Q: The target is a DUF6455 domain-containing protein from Thioclava, possibly just one domain of it.

Target sequence: MCAAKNLNRHAAMMNRMAQLMGADLSAEMAQGRLSGEGWKDALIRCTECTDPEACVVWLSERDPAQAPAEAPPSYCENRLMMSRLREAARARTEGVE

Starting minibinder: MEIEAKSLKLKKGKSIALVLVKIDGKVYLFVATSAEKGLFNGIEVDPDEDVEEIREKLKEEIPDDEEYKEAAENLVDALEEKIEELKQ

Predicted structure:
């Protein structure tokens, strides 16, 4: 039960972080850009975060519906994935055609 | 450890994914949606639970939206064989 609660907490944080990068992880999976294994690996990396409380505060200060964040926090274990999501979202809004 | 994910695009840009994963000998089924208020939630799948019991537990985690509910049913159907495999 404790393990499931910790996994759920980090899955929620990870999903919210992606939304702040301008993406939805379920949409990435539906489009074939994120595999289930990739998602699991990202979740495991998120559970290895040394300061999840800082992440919670960072997330709470922002609203994905209003504006995407410029970049993930530097301490984020998923900062590479999140940065790639942000760049892809930026390309969509710039109308690269 | 074994993983399987199934996903669907829904109307109006909505999407849902179920991720079935075995971690440290325990089987989990996670729900991911594009809903703004939706959070990732996972349930533990007990070896003694049948698929119908798993569906009942999963209902608590699906947004109160008929399209998401129908999609979740279809995705569990698609994962049924793998769920039985991982429970062993």
């Amino acid at each position: 039960m404790c393990a499931a609660k910790n996994l759920n907490r980090h899955a929620a944080m990870m999903n919210r972080m992606a939304q702040l990068m301008g993406a939805d992880l379920s949409a990435e999976m539906a489009q074939g850009r994120l595999s289930g294994e990739g998602w699991k690996d990202a979740l495991i990396r998120c559970t290895e975060c040394t300061d999840p409380e800082a992440c919670v505060v960072w997330l709470s200060e922002r609203d994905p519906a209003q504006a995407p964040a410029e970049a993930p926090p530097s301490y984020c274990e998923n900062r590479l994935m999140m940065s790639r999501l942000r760049e892809a979202a930026r390309a969509r809004t710039e109308g690269v055609e | 450890m074994e993983i399987e994910a199934k996903s669907l695009k829904l109307k109006k840009g909505k999407s849902i994914a179920l991720v079935l994963v075995k971690i440290d000998g325990k089987v989990y089924l996670f729900v991911a949606t594009s809903a703004e208020k939706g959070l990732f939630n996972g349930i533990e799948v007990d070896p003694d639970e049948d698929v119908e019991e798993i569906r009942e537990k999963l209902k608590e985690e699906i947004p109160d939206d008929e399209e998401y509910k129908e999609a979740a049913e279809n995705l569990v159907d698609a994962l049924e064989e793998k769920i039985e495999e991982l429970k062993q």

A: All structures and binding outcomes here come from computation, not measurement.

Q: In the first trial, would the swaps L29A and F40A make the binder better?

A: Probably not; predicted binding looks about the same, so the starting design remains the parent sequence. Binder L29, in strand 3, makes no lasting contact, nor does its replacement. In a binder loop, F40 rests against target A11, N15 and W39; alanine gives up W39, apparently at little cost.

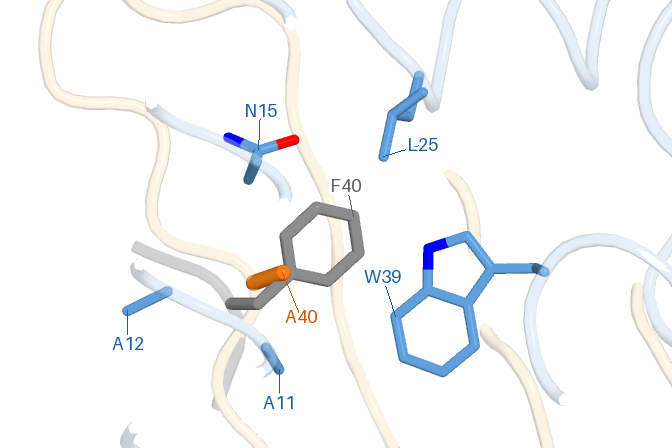
F40A near target A11, N15 and W39, with the old side chain gray, the new one orange and target residues blue. In every panel, a dashed line is a polar contact in that particular model; the text counts only contacts that most of the models share.

Q: Should I prioritize K9I with I16S when choosing binders to make?

A: No; predicted binding falls sharply. Binder K9, in strand 1, only grazes target A30 and Q31, and I16, in strand 2, grazes target S26. The variant cannot be placed reliably, which such light contacts don't explain.

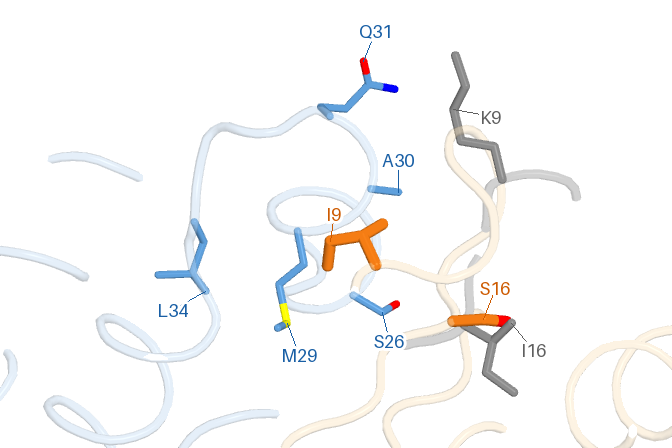
K9I and I16S laid onto the parent's pose, near target S26, A30 and Q31.

Q: Is the S7W, F40W variant predicted to bind more weakly than the parent sequence, or more strongly?

A: Much more weakly, by prediction. Binder S7, in strand 1, nestles against target M29 and A30 and hydrogen-bonds to their backbone, while F40 meets target W39. No dependable pose emerges, perhaps because tryptophan is too bulky at one or both sites.

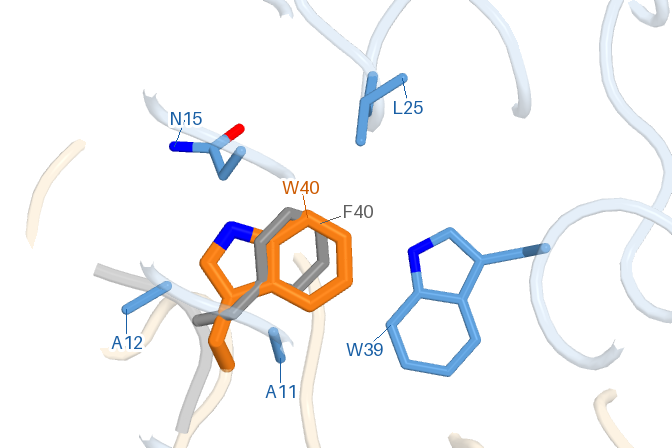
F40W near target A11, N15 and W39.

Q: How would S15I with I16L change the interaction?

A: It is predicted to weaken greatly. Binder S15, in strand 2, hydrogen-bonds to target S26 and the backbone of A27. Isoleucine has no hydroxyl to offer, but the variant's placement is uncertain and I16 changes too, so the cause is unclear.

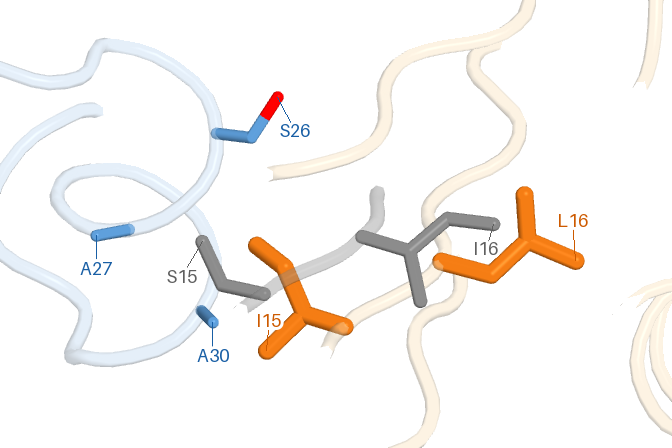
S15I and I16L near target S26, A27 and A30.

Q: Is the I16V, F30I variant expected to bind less or more avidly?

A: Far less avidly, as modelled, and without a settled pose. Binder F30, in strand 3, covers target L7, A11, W39 and L43, a hydrophobic patch that isoleucine may be too short to span. Peripheral I16 could also contribute.

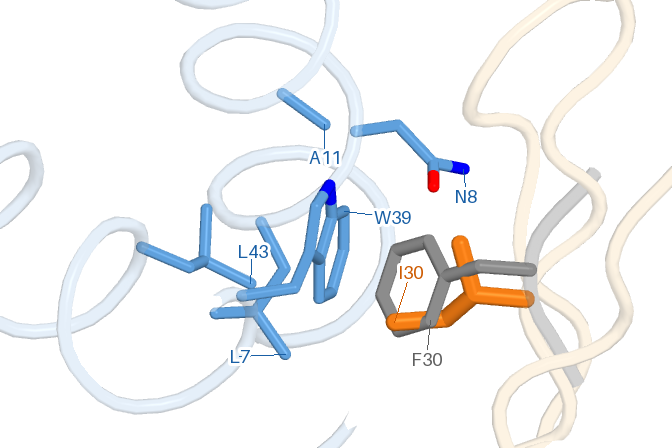
F30I near target L7, A11, W39 and L43.

Q: If S7I and A35V were made, would binding suffer?

A: Yes, it is expected to. Binder I7 still meets target M29 and A30, without serine's hydrogen bonding, and the light touch at loop position 35 moves from target Q19 to D24. Binder T33 gains a backbone hydrogen bond to target S26, but S15 loses its bond to A27 and its packing on both. The added bulk may shift the sheet.

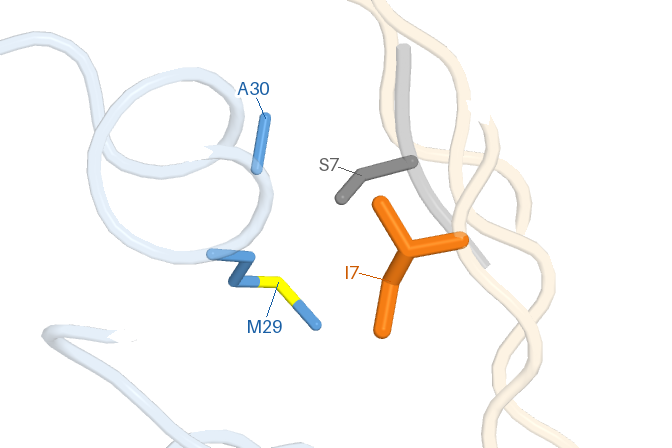
S7I near target M29 and A30.

Q: Would V19Y with E36Q improve the binder?

A: Probably not; the prediction is much worse, with no trustworthy pose. Binder V19, in strand 2, sits against target M29 and W39, while loop residue E36 only skims the target. A tyrosine ring may not fit where valine does.

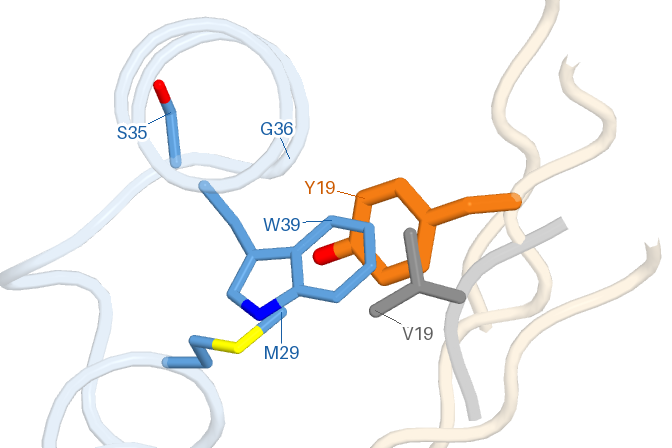
V19Y near target M29, G36 and W39.

Q: Should I prioritize S7A with S34N?

A: Yes; predicted binding rises, and this becomes the parent sequence. Binder A7 stays against target M29 and A30, so serine's hydrogen bonding seems dispensable. In the loop, binder N34 keeps the backbone bond to target S26 and adds a hydrogen bond to D24, whose carboxylate suits an amide donor. Either swap could be responsible.

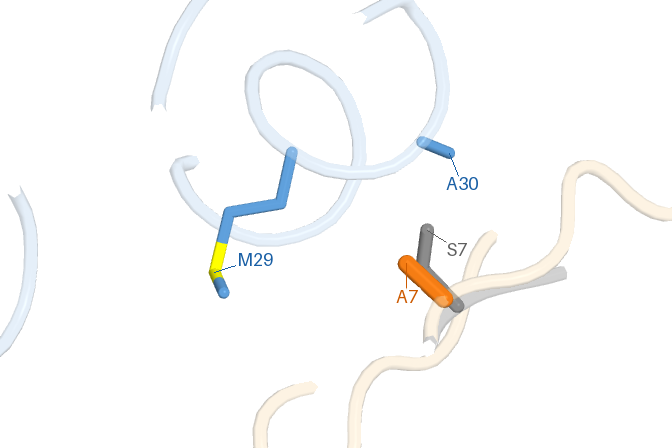
S7A near target M29 and A30.

Q: Is F30L with F40M predicted to bind more weakly or more strongly than this parent sequence?

A: Much more weakly, the prediction says. Binder L30 keeps target W39 but loses L7, A11 and L43, and binder M40 loses target N15. Hydrophobicity alone seems unable to replace the rings' breadth.

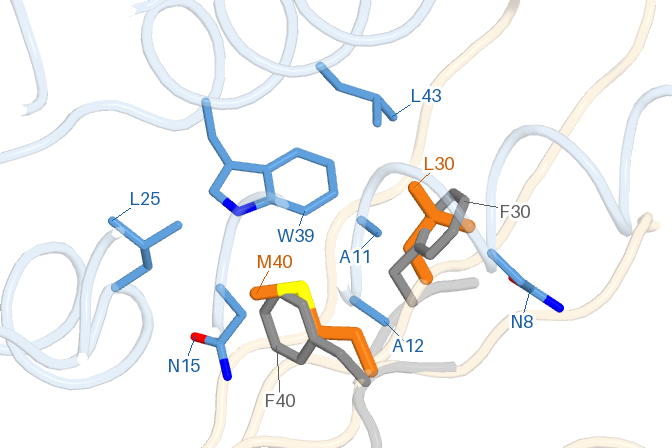
F30L and F40M near target A11, N15, W39 and L43.

Q: How would F30E with F40Y change the interaction?

A: It is expected to weaken it. Binder E30 meets target N8 and W39 but leaves the rest of the hydrophobic patch, an unpromising place for a charge. Binder Y40 holds no consistent contact, and N34 loses its backbone bond to target S26.

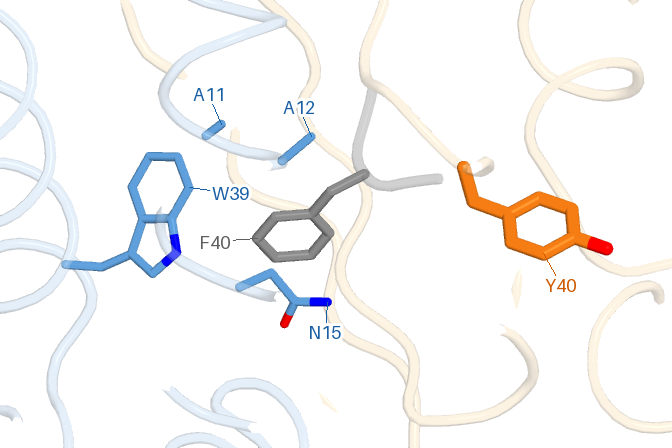
F40Y near target A11, N15 and W39.

Q: Is L8F with S15I expected to bind less or more avidly?

A: Far less avidly, by prediction. Binder position 8, in strand 1, loses its faint contact with target A30. Binder I15 still lies against target S26 and A27, without serine's hydrogen bonds. These changes don't establish which swap matters.

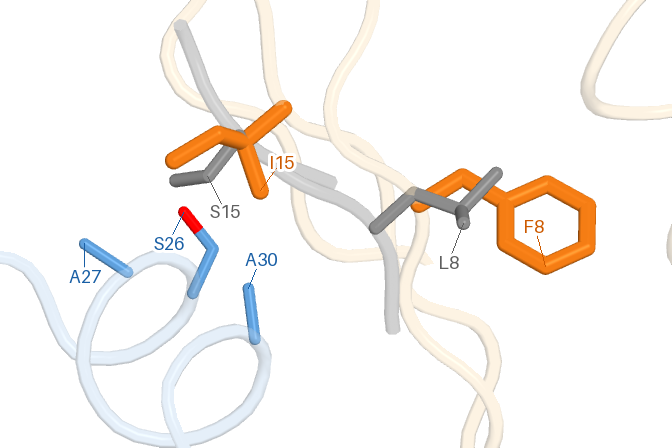
L8F and S15I near target S26, A27 and A30.

Q: Would binding suffer with Y28L and F30Y?

A: Yes, predicted binding drops. Binder Y28, in strand 3, leans on target A4 and L7, which leucine hardly reaches. Binder Y30 hydrogen-bonds to target N8 and keeps W39, but gives up L7, A11 and L43. The new bond apparently cannot repay the lost packing.

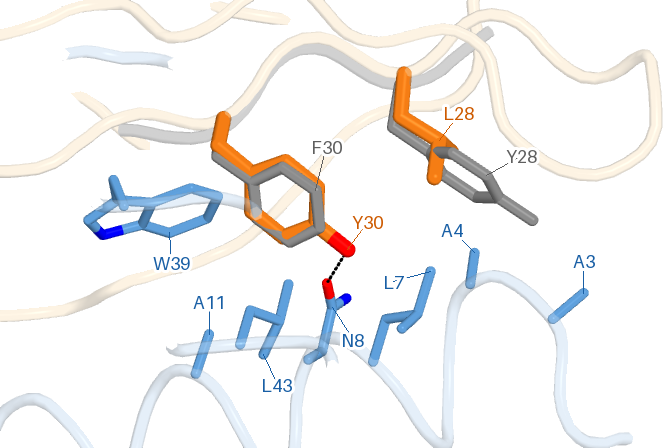
Y28L and F30Y near target A4, L7, N8 and W39.

Q: Would S15Q with G42T make a better binder?

A: Probably not; the prediction looks far worse, and the pose is unresolved. Binder S15 bonds to target S26 and A27, and G42, in strand 4, bonds through its backbone to target N8. Threonine might obstruct that close approach, though glutamine could also be responsible.

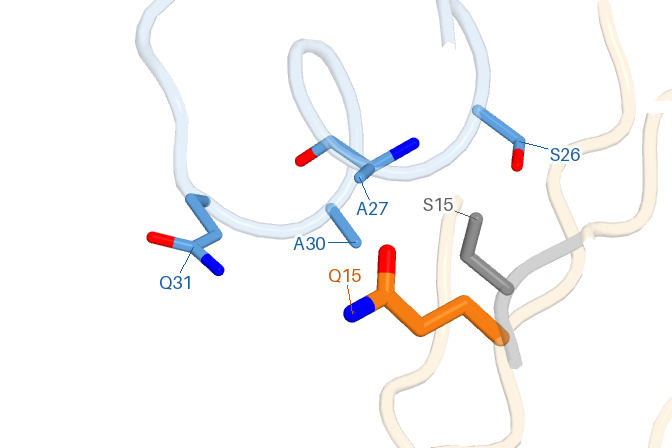
S15Q near target S26, A27 and A30.

Q: Should I prioritize I3Y with F30V?

A: No; computed binding falls steeply. Binder I3, in strand 1, lies against target G36, E37 and K40; tyrosine hydrogen-bonds to E37 but loses G36. Binder V30 retains only target W39, again suggesting that smaller side chains leave this patch uncovered.

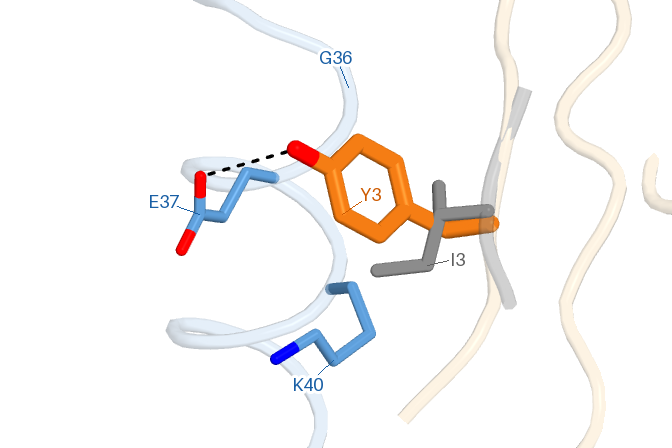
I3Y near target G36, E37 and K40.

Q: Is I3V with T33S predicted to bind more weakly or more strongly?

A: More strongly, as modelled, and it becomes the parent sequence. Binder V3 keeps target G36, E37 and K40. In strand 3, binder S33 brushes target N15 as well as S26, and binder N41 now meets target N8. Trimming these side chains may let the binder settle closer.

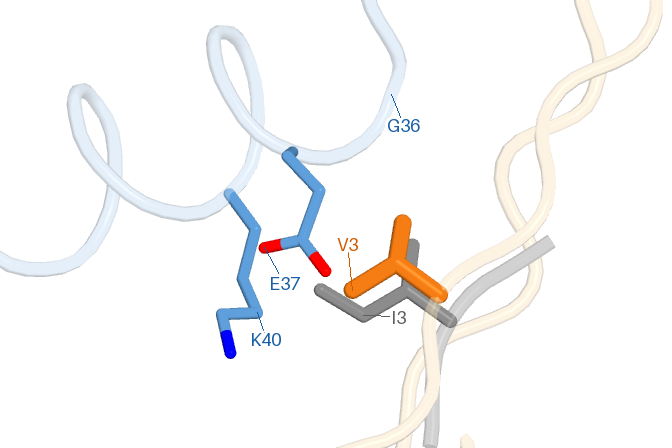
I3V near target G36, E37 and K40.

Q: How would S15I with E36N change the interaction?

A: It is predicted to strengthen it, so both swaps carry forward. Binder I15 gives up serine's hydrogen bonds but extends from target S26 and A27 to A30, a small nonpolar partner. Binder N36 now grazes target N15. Binder K9 gains target A30 and a hydrogen bond to Q31, and binder K37 a backbone bond to target N15. Binder A17, F30 and N34 lose, respectively, target M29, A11 and the bond to D24. S15I fared badly earlier, so its effect seems to depend on the surrounding sequence.

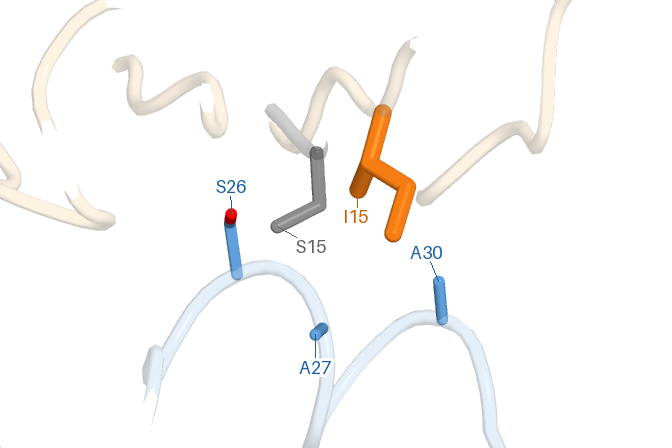
S15I near target S26, A27 and A30.

Q: Is I15A with N36Q expected to bind less or more avidly?

A: Less avidly, as modelled. Binder A15 falls short of target A30, and Q36 drifts from target N15. The contacts just lost return, but binder K9 loses its bond to target Q31, and K37 lets go of target N15 and Q19. That arrangement seems less favorable.

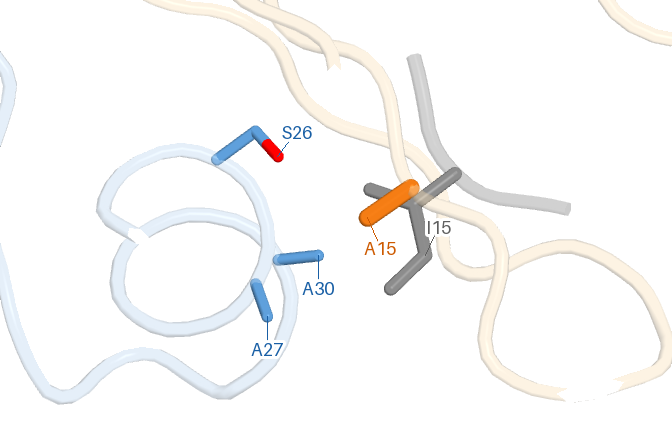
I15A near target S26, A27 and A30.

Q: Would binding suffer with A7V and N36E?

A: No, it is predicted to hold about steady, and the parent sequence stays. Binder V7 keeps target M29 and A30, and E36 still grazes target N15. Binder K9, K37 and F40 lose, respectively, the bond to target Q31 and contact with Q19 and S26, so these appear not to be essential.

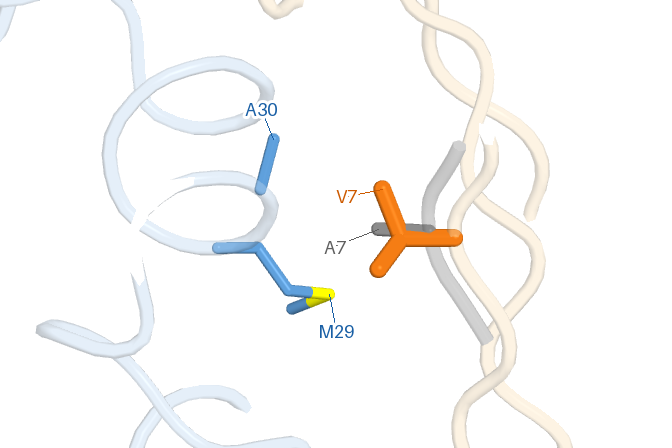
A7V near target M29 and A30.

Q: Would N34Y with K37Y make the binder better?

A: Probably not; the prediction is far worse. Binder Y34 presses on target D24, which N34 now only skims, but Y37 loses lysine's contacts with target N15 and Q19. Binder A7 also loses target M29, and K9 loses target A30 and Q31. Bulky rings in this loop may unseat the binder.

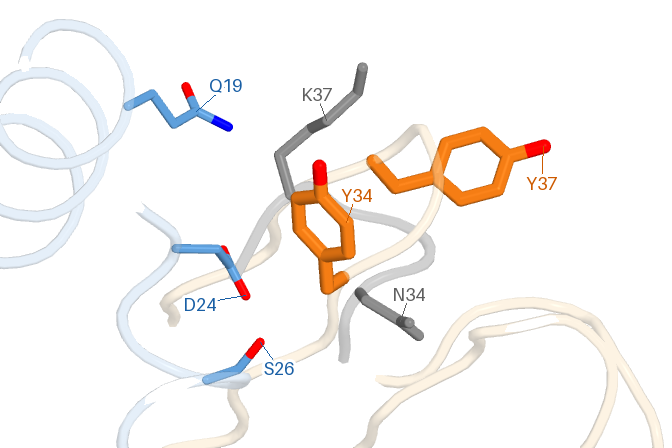
N34Y and K37Y near target Q19, D24 and S26.

Q: Which design is best overall?

A: The one carrying I3V, S7A, S15I, T33S, S34N and E36N. It has a confidently modelled interface and is predicted to bind far better than the start.

Final sequence: MEVEAKALKLKKGKIIALVLVKIDGKVYLFVASNANKGLFNGIEVDPDEDVEEIREKLKEEIPDDEEYKEAAENLVDALEEKIEELKQ

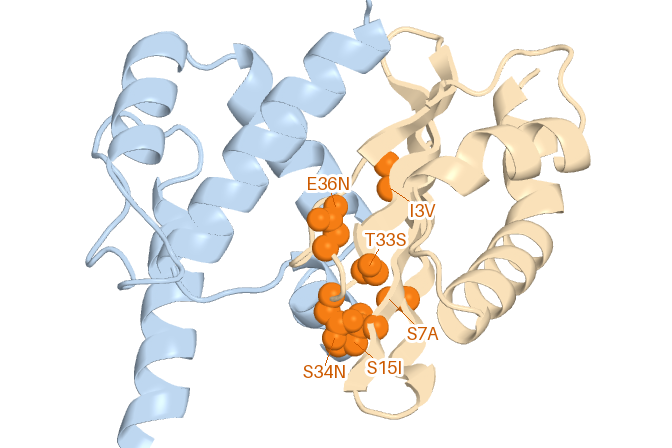
The final complex, with the target pale blue, the binder pale orange and side chains that differ from the start as orange spheres.

Q: What does this target want from a binder?

A: The predictions favor a largely hydrophobic sheet against its helices, though paired swaps leave individual credit uncertain. At the center, they favor binder F30 over target L7 and W39, with binder Y28 against target A3, A4 and L7, and compact V19 against target M29 and W39. Binder F40 ends up against target L25, S26, M29 and W39, although alanine is tolerated there early on.

Along the edge, they favor valine at binder position 3 for target G36, E37 and K40, and alanine or valine at 7 for target M29 and A30. Isoleucine at binder 15, reaching target A30, is favored in the later design, alongside N36. Small polar side chains suit binder 33 and 34, while binder K37, G38 and G42 make backbone hydrogen bonds to target N15, D24 and N8, respectively.

The predictions argue against replacing binder F30 or I16, against large rings at binder positions 3, 7, 19, 34 and 37, and against trading broad hydrophobic packing for an isolated hydrogen bond.